# Design review: a minibinder against a bacterial HIRAN domain-containing protein

Target, a bacterial HIRAN domain-containing protein: MIFYFSIVIIMKYLHFLHCNVAGFSFAEGIFIFEQLKIGADLELVYEPENPYDTHAIAVYFKKTKIGYIPRSDNKEISKLLEAGYGDILVAKINRVSPEEHPENQIGIVVFLKTKSKK

Starting binder: MSKLERRVRKAVKELLEQGRSAEEAGEIVMIVIVEDDNEESREMALEILEEYYPDVKFRIEEQ

Co-folded model of the target and the binder:
Amino acid sequence: MIFYFSIVIIMKYLHFLHCNVAGFSFAEGIFIFEQLKIGADLELVYEPENPYDTHAIAVYFKKTKIGYIPRSDNKEISKLLEAGYGDILVAKINRVSPEEHPENQIGIVVFLKTKSKK
Amino acid sequence: MSKLERRVRKAVKELLEQGRSAEEAGEIVMIVIVEDDNEESREMALEILEEYYPDVKFRIEEQ
Repeated sequence: MIFYFSIVIIMKYLHFLHCNVAGFSFAEGIFIFEQLKIGADLELVYEPENPYDTHAIAVYFKKTKIGYIPRSDNKEISKLLEAGYGDILVAKINRVSPEEHPENQIGIVVFLKTKSKK
Repeated sequence: MSKLERRVRKAVKELLEQGRSAEEAGEIVMIVIVEDDNEESREMALEILEEYYPDVKFRIEEQ
């Protein structure tokens, strides 16, 4: 008989959306590409003064802006951030594809934090 | 082998090579499959995890 160590994976977040990082072609993520790993935490920053899109949401890895949430996906997140609910959002890298076009190299997922049930 | 299965297998191999714990690997693999999260993809992910962490039994709980 072989002893097994058991691990429970707890699904504590709700999937909100997933997308590619838009504008990766022109941002600084390429300079730290080797640090961009699946599971890495990202920060979402609302840019209401962005001259190209008043719903723009910048994506940061640590101090580096790596691009934006695509225009097609940014409306709901921008409303949450504008309303001050950014603390319920969790963003992580879920795909790194160095062989693809730069606009398709970094996939991210955004989750909503959940309250624990008793 | 499906595209998602290749992604999961690649991810788990890399995590093991990095010396990541089985607990960390389990959490990260669930992030990998999130785009196609269903009973089949979860079962596939657990099978791959157990292939690379053979002394570990994984299961998933919803919170």

All structures and outcomes here were predicted by computation and judged at the modelled interface, rather than measured.

## Step 1: Q63→N

Q63→N, at the binder's C-terminus, left predicted binding about the same. Glutamine had rested against target I10 and K12, with a backbone hydrogen bond to target M11. The shorter asparagine kept only the I10 contact, suggesting that the other terminal interactions contributed little. The starting design remained the parent.

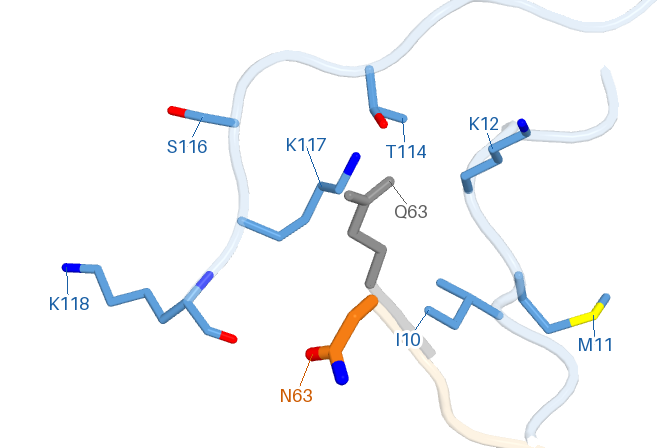
Q63→N near target I10, M11 and K12, with the old side chain in gray, the new one in orange and target residues in blue. Throughout, dashed lines are the polar contacts of just the one model drawn; the description keeps to bonds found in a majority of the models.

## Step 2: D55→E/R59→T/Q63→L

D55→E/R59→T/Q63→L ranked level with the parent and was not kept. Along the binder's strand and the loop before it, backbone pairing survived: E55 with target F5, and T59 with target I7 and I9. Threonine lost arginine's contact with target V8, and binder K57 left target Y4. L63 lay against target M11 and K12 without the terminal hydrogen bond. Strands pair through main-chain atoms, which may explain this tolerance.

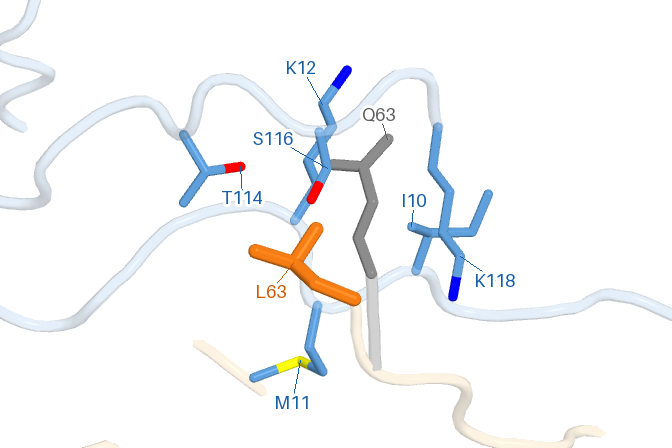
Q63→L beside target I10, M11 and K12.

## Step 3: G26→I

Predicted binding was weaker with G26→I, and the mutation was dropped. The glycine, in the binder's second helix, had only grazed target I9. The variant could not be placed reliably on the target, so its contacts were unknown. A branched side chain may have needed more room than this site offered.

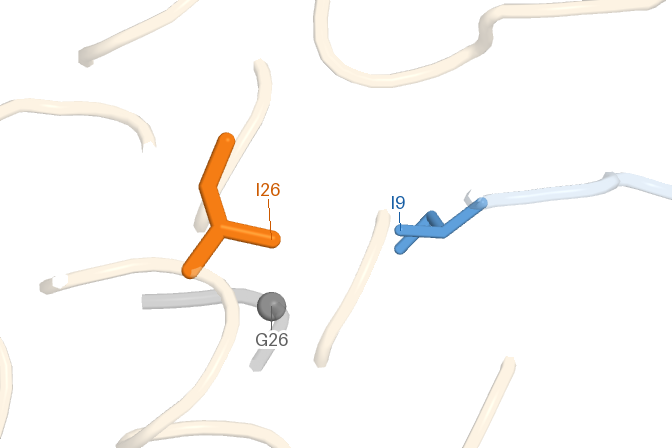
G26→I with target I9.

## Step 4: E61→K

E61→K made no appreciable difference to the ranking, so the parent stood. Both residues at this strand position touched target V8 and paired with the backbone of target I9 and M11. The harmless charge reversal suggested that the main chain mattered more here than the side chain's tip.

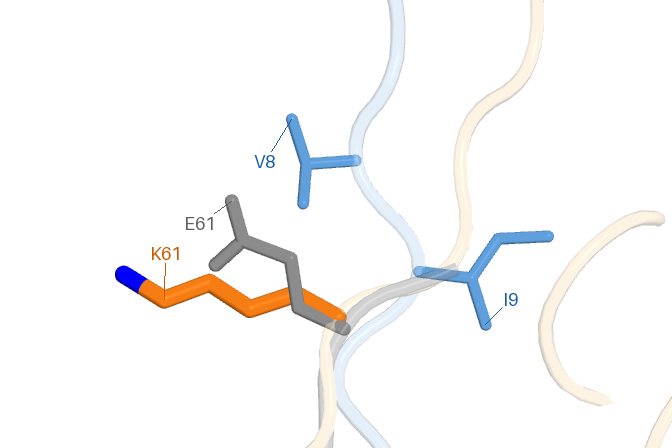
E61→K alongside target V8 and I9.

## Step 5: G26→R/E35→L/D55→F

G26→R/E35→L/D55→F ranked far worse and was discarded. In the parent, E35 of the second helix met target H18 and hydrogen-bonded to target N94, while D55 paired with target F5. No dependable arrangement emerged for the variant. Leucine's side chain cannot hydrogen-bond, and arginine may have crowded the space by target I9, but the separate effects were unresolved.

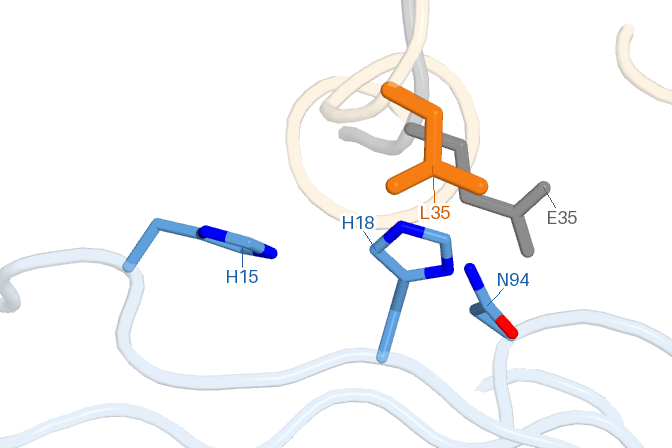
E35→L with target H15, H18 and N94.

## Step 6: K57→G

With K57→G, predicted binding was essentially unchanged, and the parent was retained. Lysine's packing against target Y4 gave way to a hydrogen bond from the glycine backbone to that residue. Pairing with target F5 and I7 persisted, so the strand apparently did not need this side chain to stay in register.

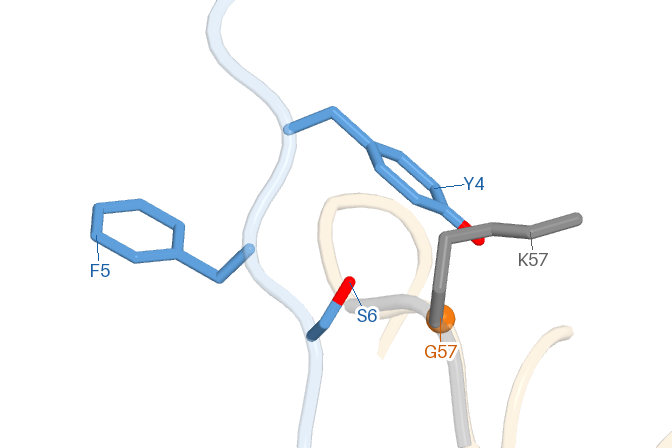
K57→G next to target Y4, F5 and S6.

## Step 7: M30→L/K57→R/Q63→N

M30→L/K57→R/Q63→N was predicted to impair binding and was rejected. The binder settled on the target differently. Where M30 of the second helix had reached target I9 and M11, L30 met target I10; R57 had no lasting partner, and N63 merely brushed target K118. Since Q63→N alone had been neutral, the other mutations or their combination probably caused the move.

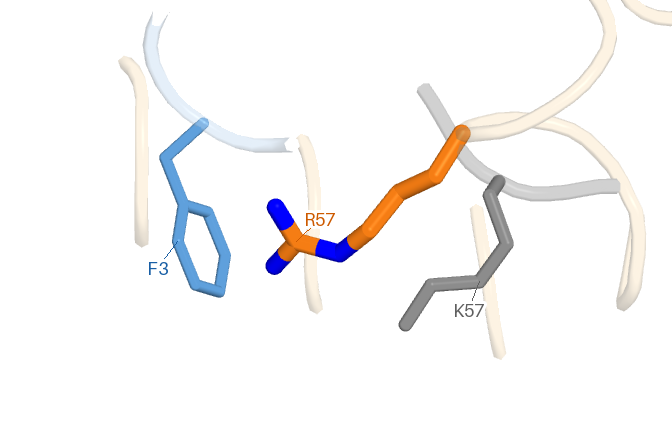
K57→R near target F3, with the old binder superimposed on the new pose.

## Step 8: V34→A

V34→A made predicted binding much stronger, and this variant became the parent. Valine, on the second helix, had contacted target H15, V109 and F111; alanine touched only F111. Elsewhere, binder E50 gained contact with target F3, and binder D55 gained packing and a backbone hydrogen bond with target Y4. Binder K57 and F58 lost their contacts with target Y4 and I9, respectively.

Alanine is smaller than β-branched valine and better suited to a helix. It may have let the helix sit more comfortably against the target's strands, despite touching less of them.

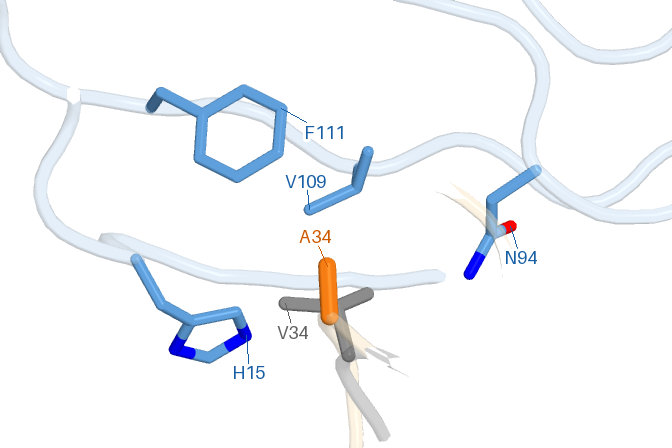
V34→A facing target H15, N94, V109 and F111.

## Step 9: R20→K/I28→G/K57→R

R20→K/I28→G/K57→R ranked better and was carried forward. K57 had by now been leaning on target F3; R57 instead lay against target Y4 and hydrogen-bonded to it, keeping the strand pairing. Arginine's flat, hydrogen-donating tip is a plausible partner for tyrosine. G28 gave up most of isoleucine's contact with target I38, and loop position 20 had no persistent contact before or after.

Binder K10 also gained a hydrogen bond to the backbone of target V96, while binder Q18 and E23 reached target K37 and I7, respectively. No single mutation could be credited.

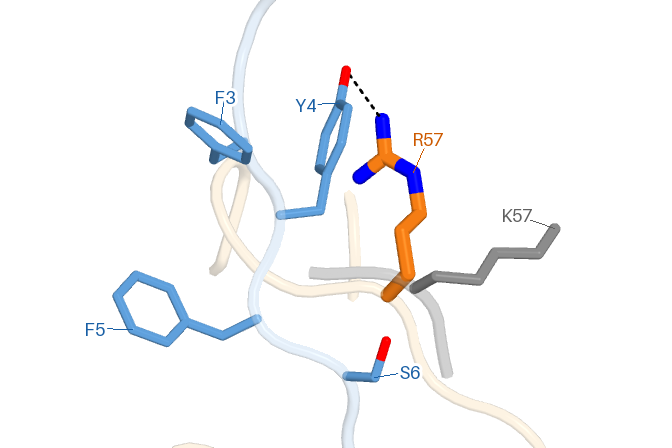
K57→R with target F3, Y4, F5 and S6.

## Step 10: M30→F

Predicted binding was far weaker after M30→F, which was not adopted. Flexible methionine had fitted against target I9 and M11, whereas the variant had no trustworthy placement. Although those neighbours are hydrophobic, a rigid aromatic ring was probably too bulky for the space.

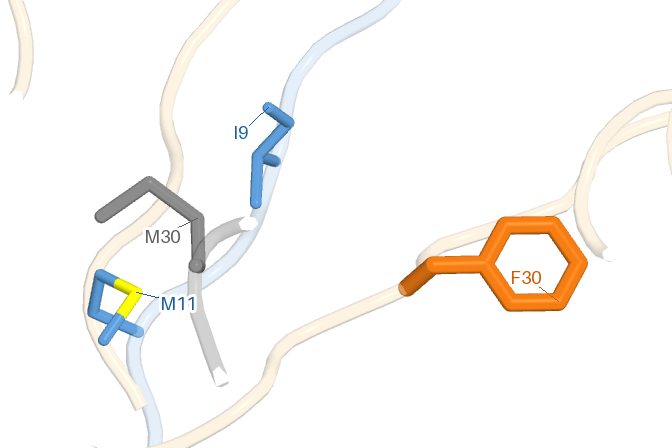
M30→F by target I9 and M11, with the variant overlaid on the parent's pose.

## Step 11: A22→N/V32→D/E35→S

A22→N/V32→D/E35→S ranked much worse, leaving the parent in place. These second-helix positions had supplied a glancing contact with target I7, packing against target I38, and the interactions with target H18 and N94, respectively. The variant's binding mode was uncertain. Aspartate would be a poor partner for isoleucine, and serine might fall short of N94, but neither explanation was tested alone.

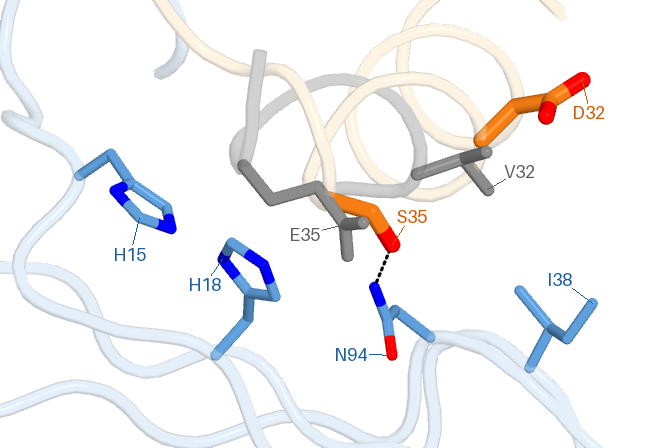
E35→S and V32→D with target H15, H18, I38 and N94.

## Step 12: R59→H/E62→D/Q63→N

R59→H/E62→D/Q63→N had little effect on predicted binding and was set aside. H59 stayed paired with target I7 and I9 but lost target V8, and the shorter D62 scarcely reached target M11. N63 preserved glutamine's contacts this time. Again, backbone pairing seemed to outweigh these side chains.

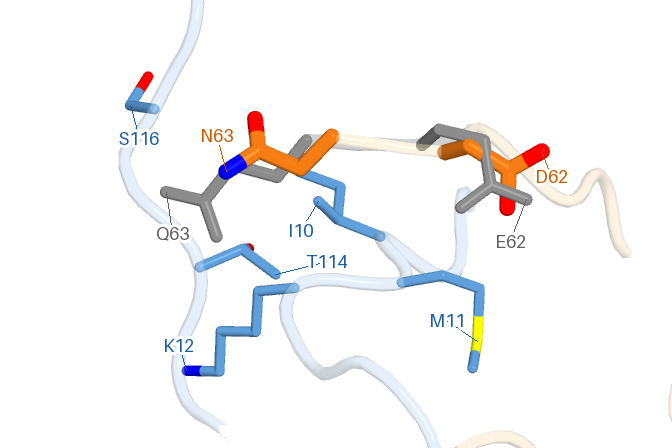
Q63→N and E62→D near target I10, M11 and K12.

## Step 13: M30→A/I31→Y/E62→D

M30→A/I31→Y/E62→D was predicted to improve binding and gave the new parent. On the second helix, I31 had touched target K92 and N94. Y31 spread across target G39, K92 and F111, and its backbone hydrogen-bonded to target N94. A30 kept target M11 but released target I9, while D62 loosened its contact with M11.

An aromatic ring suits both a phenylalanine neighbour and lysine's hydrocarbon stem, and alanine may have eased the helix's approach. The gain nevertheless belonged to the mutations as a set.

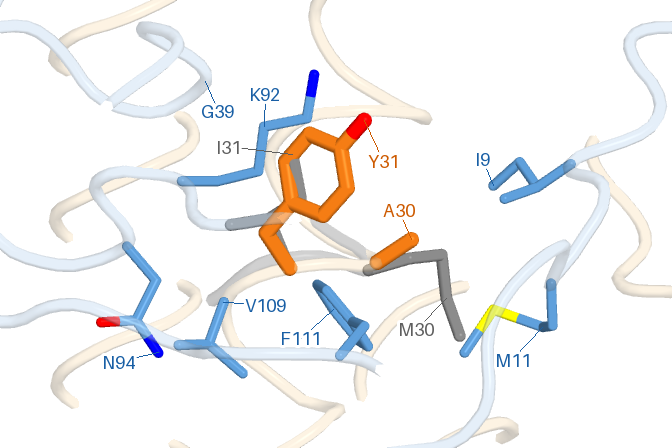
I31→Y and M30→A among target I9, M11, G39, K92, N94 and F111.

## Step 14: V56→S

The ranking held steady with V56→S, and the mutation was not taken up. Valine on the binder's strand had nestled against target F5 and I7; serine only skimmed those residues and target Y4. Binder A22 gained packing against target I7, which may have offset the lost hydrophobic contact.

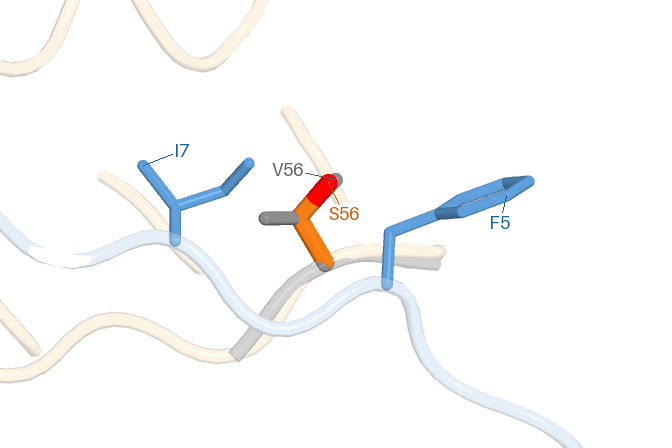
V56→S beside target F5 and I7.

## Step 15: G26→E/A30→K/R42→L

G26→E/A30→K/R42→L greatly weakened predicted binding and was discarded. The binder shifted: position 26 and third-helix position 42, previously just touching target I9 and M11, respectively, now grazed target V8. K30 still met target M11, but binder D55 lost its pairing with target F5, and binder V56 left target F5 and I7. Longer, charged side chains beside this hydrophobic stretch may have displaced the binder.

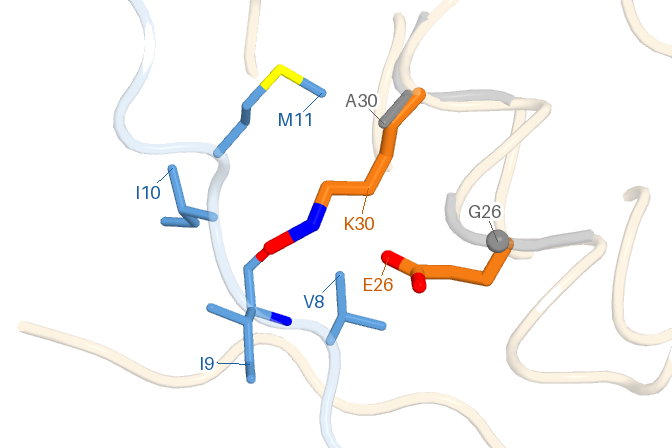
A30→K and G26→E along target V8, I9, I10 and M11.

## Step 16: R59→T

R59→T ranked about equal to the parent, which was kept. Threonine maintained the backbone bonds to target I7 and I9. Contact with target V8 disappeared, as did the hydrogen bond between binder R57 and target Y4, suggesting that neither was essential.

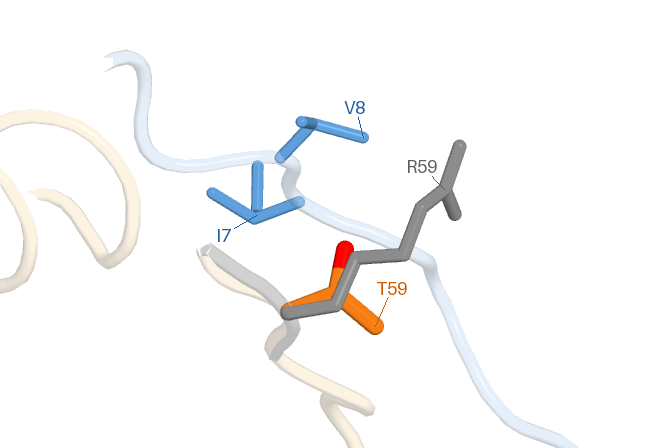
R59→T with target I7 and V8.

## Step 17: A22→P/L46→E/Q63→N

A22→P/L46→E/Q63→N was predicted neither to improve nor to impair binding, and was not retained. P22 made fuller contact with target I7. Third-helix position 46 lost its slight touch on target I9, and binder F58 and I60 also left that residue. N63 stayed against target I10 and K12 without the bond to target M11. The contacts did not clearly explain why these losses were tolerated.

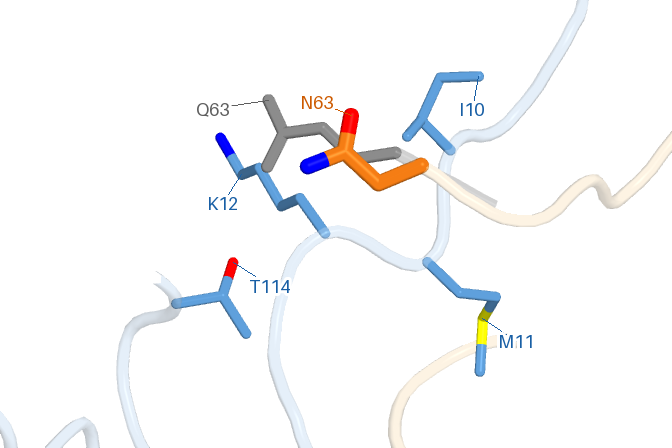
Q63→N near target I10, M11, K12 and T114.

## Step 18: Q18→L

Q18→L, in the binder's first helix, ranked worse and was dropped. Both side chains lay against target K37, so the contacts offered no explanation. Polar glutamine may simply have been a better neighbour for a charged lysine.

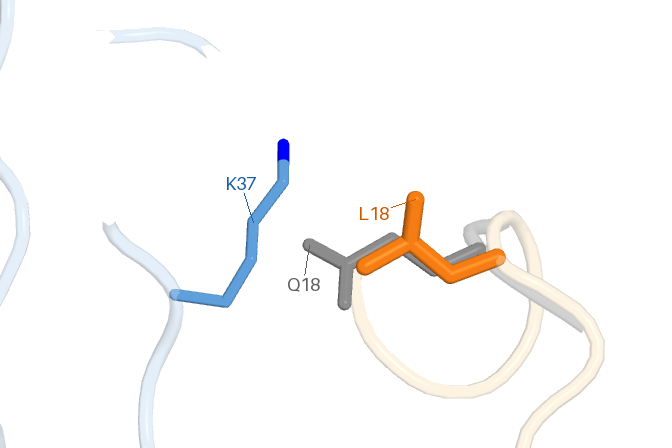
Q18→L next to target K37.

## The final design and what the predictions favor

The best design came from step 13 and ranked far better than the start, with a confidently predicted interface. It carried R20→K/I28→G/M30→A/I31→Y/V34→A/K57→R/E62→D.

Final binder: MSKLERRVRKAVKELLEQGKSAEEAGEGVAYVIAEDDNEESREMALEILEEYYPDVRFRIEDQ

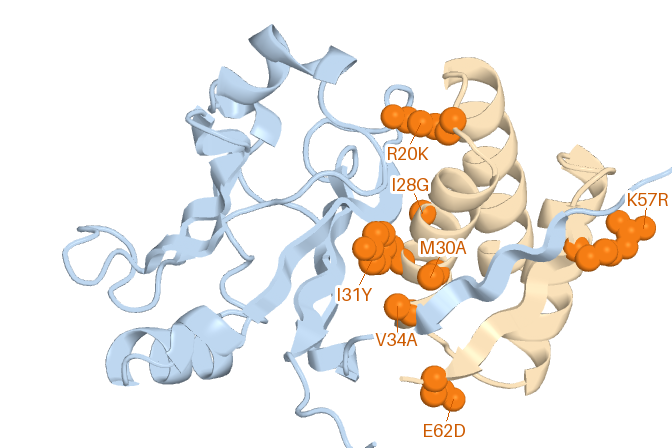
The whole final complex, with the target in pale blue, the binder in pale orange and side chains that differ from the start as orange spheres.

The predictions favor a binder strand paired with target F5, I7, I9 and M11 through the backbone of positions 55, 57, 59, 61 and 63. Side chains at those positions were largely interchangeable, and the terminal bond was dispensable. Binder V56, F58 and I60 added hydrophobic cover, though serine was tolerated at 56.

On the second helix, they favor small residues around an aromatic one: glycine at 26, alanine at 30 and 34, and tyrosine at 31 against target G39, K92 and F111. Alanine at 34 was the only gain traced to a single mutation; A30 and Y31 arrived together, and methionine also fitted at 30. The best models kept hydrophobic V32 against target I38 and E35 hydrogen-bonded to target N94, although these were changed only in combinations. On the first helix, they placed polar Q18 by target K37, with R7 and K10 bonding to the backbone of target N94 and V96, respectively.

The predictions disfavor a larger residue at binder position 26, phenylalanine at 30 and leucine at 18. Less certainly, because the evidence came from combined mutations, they argue against charge at 30 or 32 and against giving up the glutamate at 35.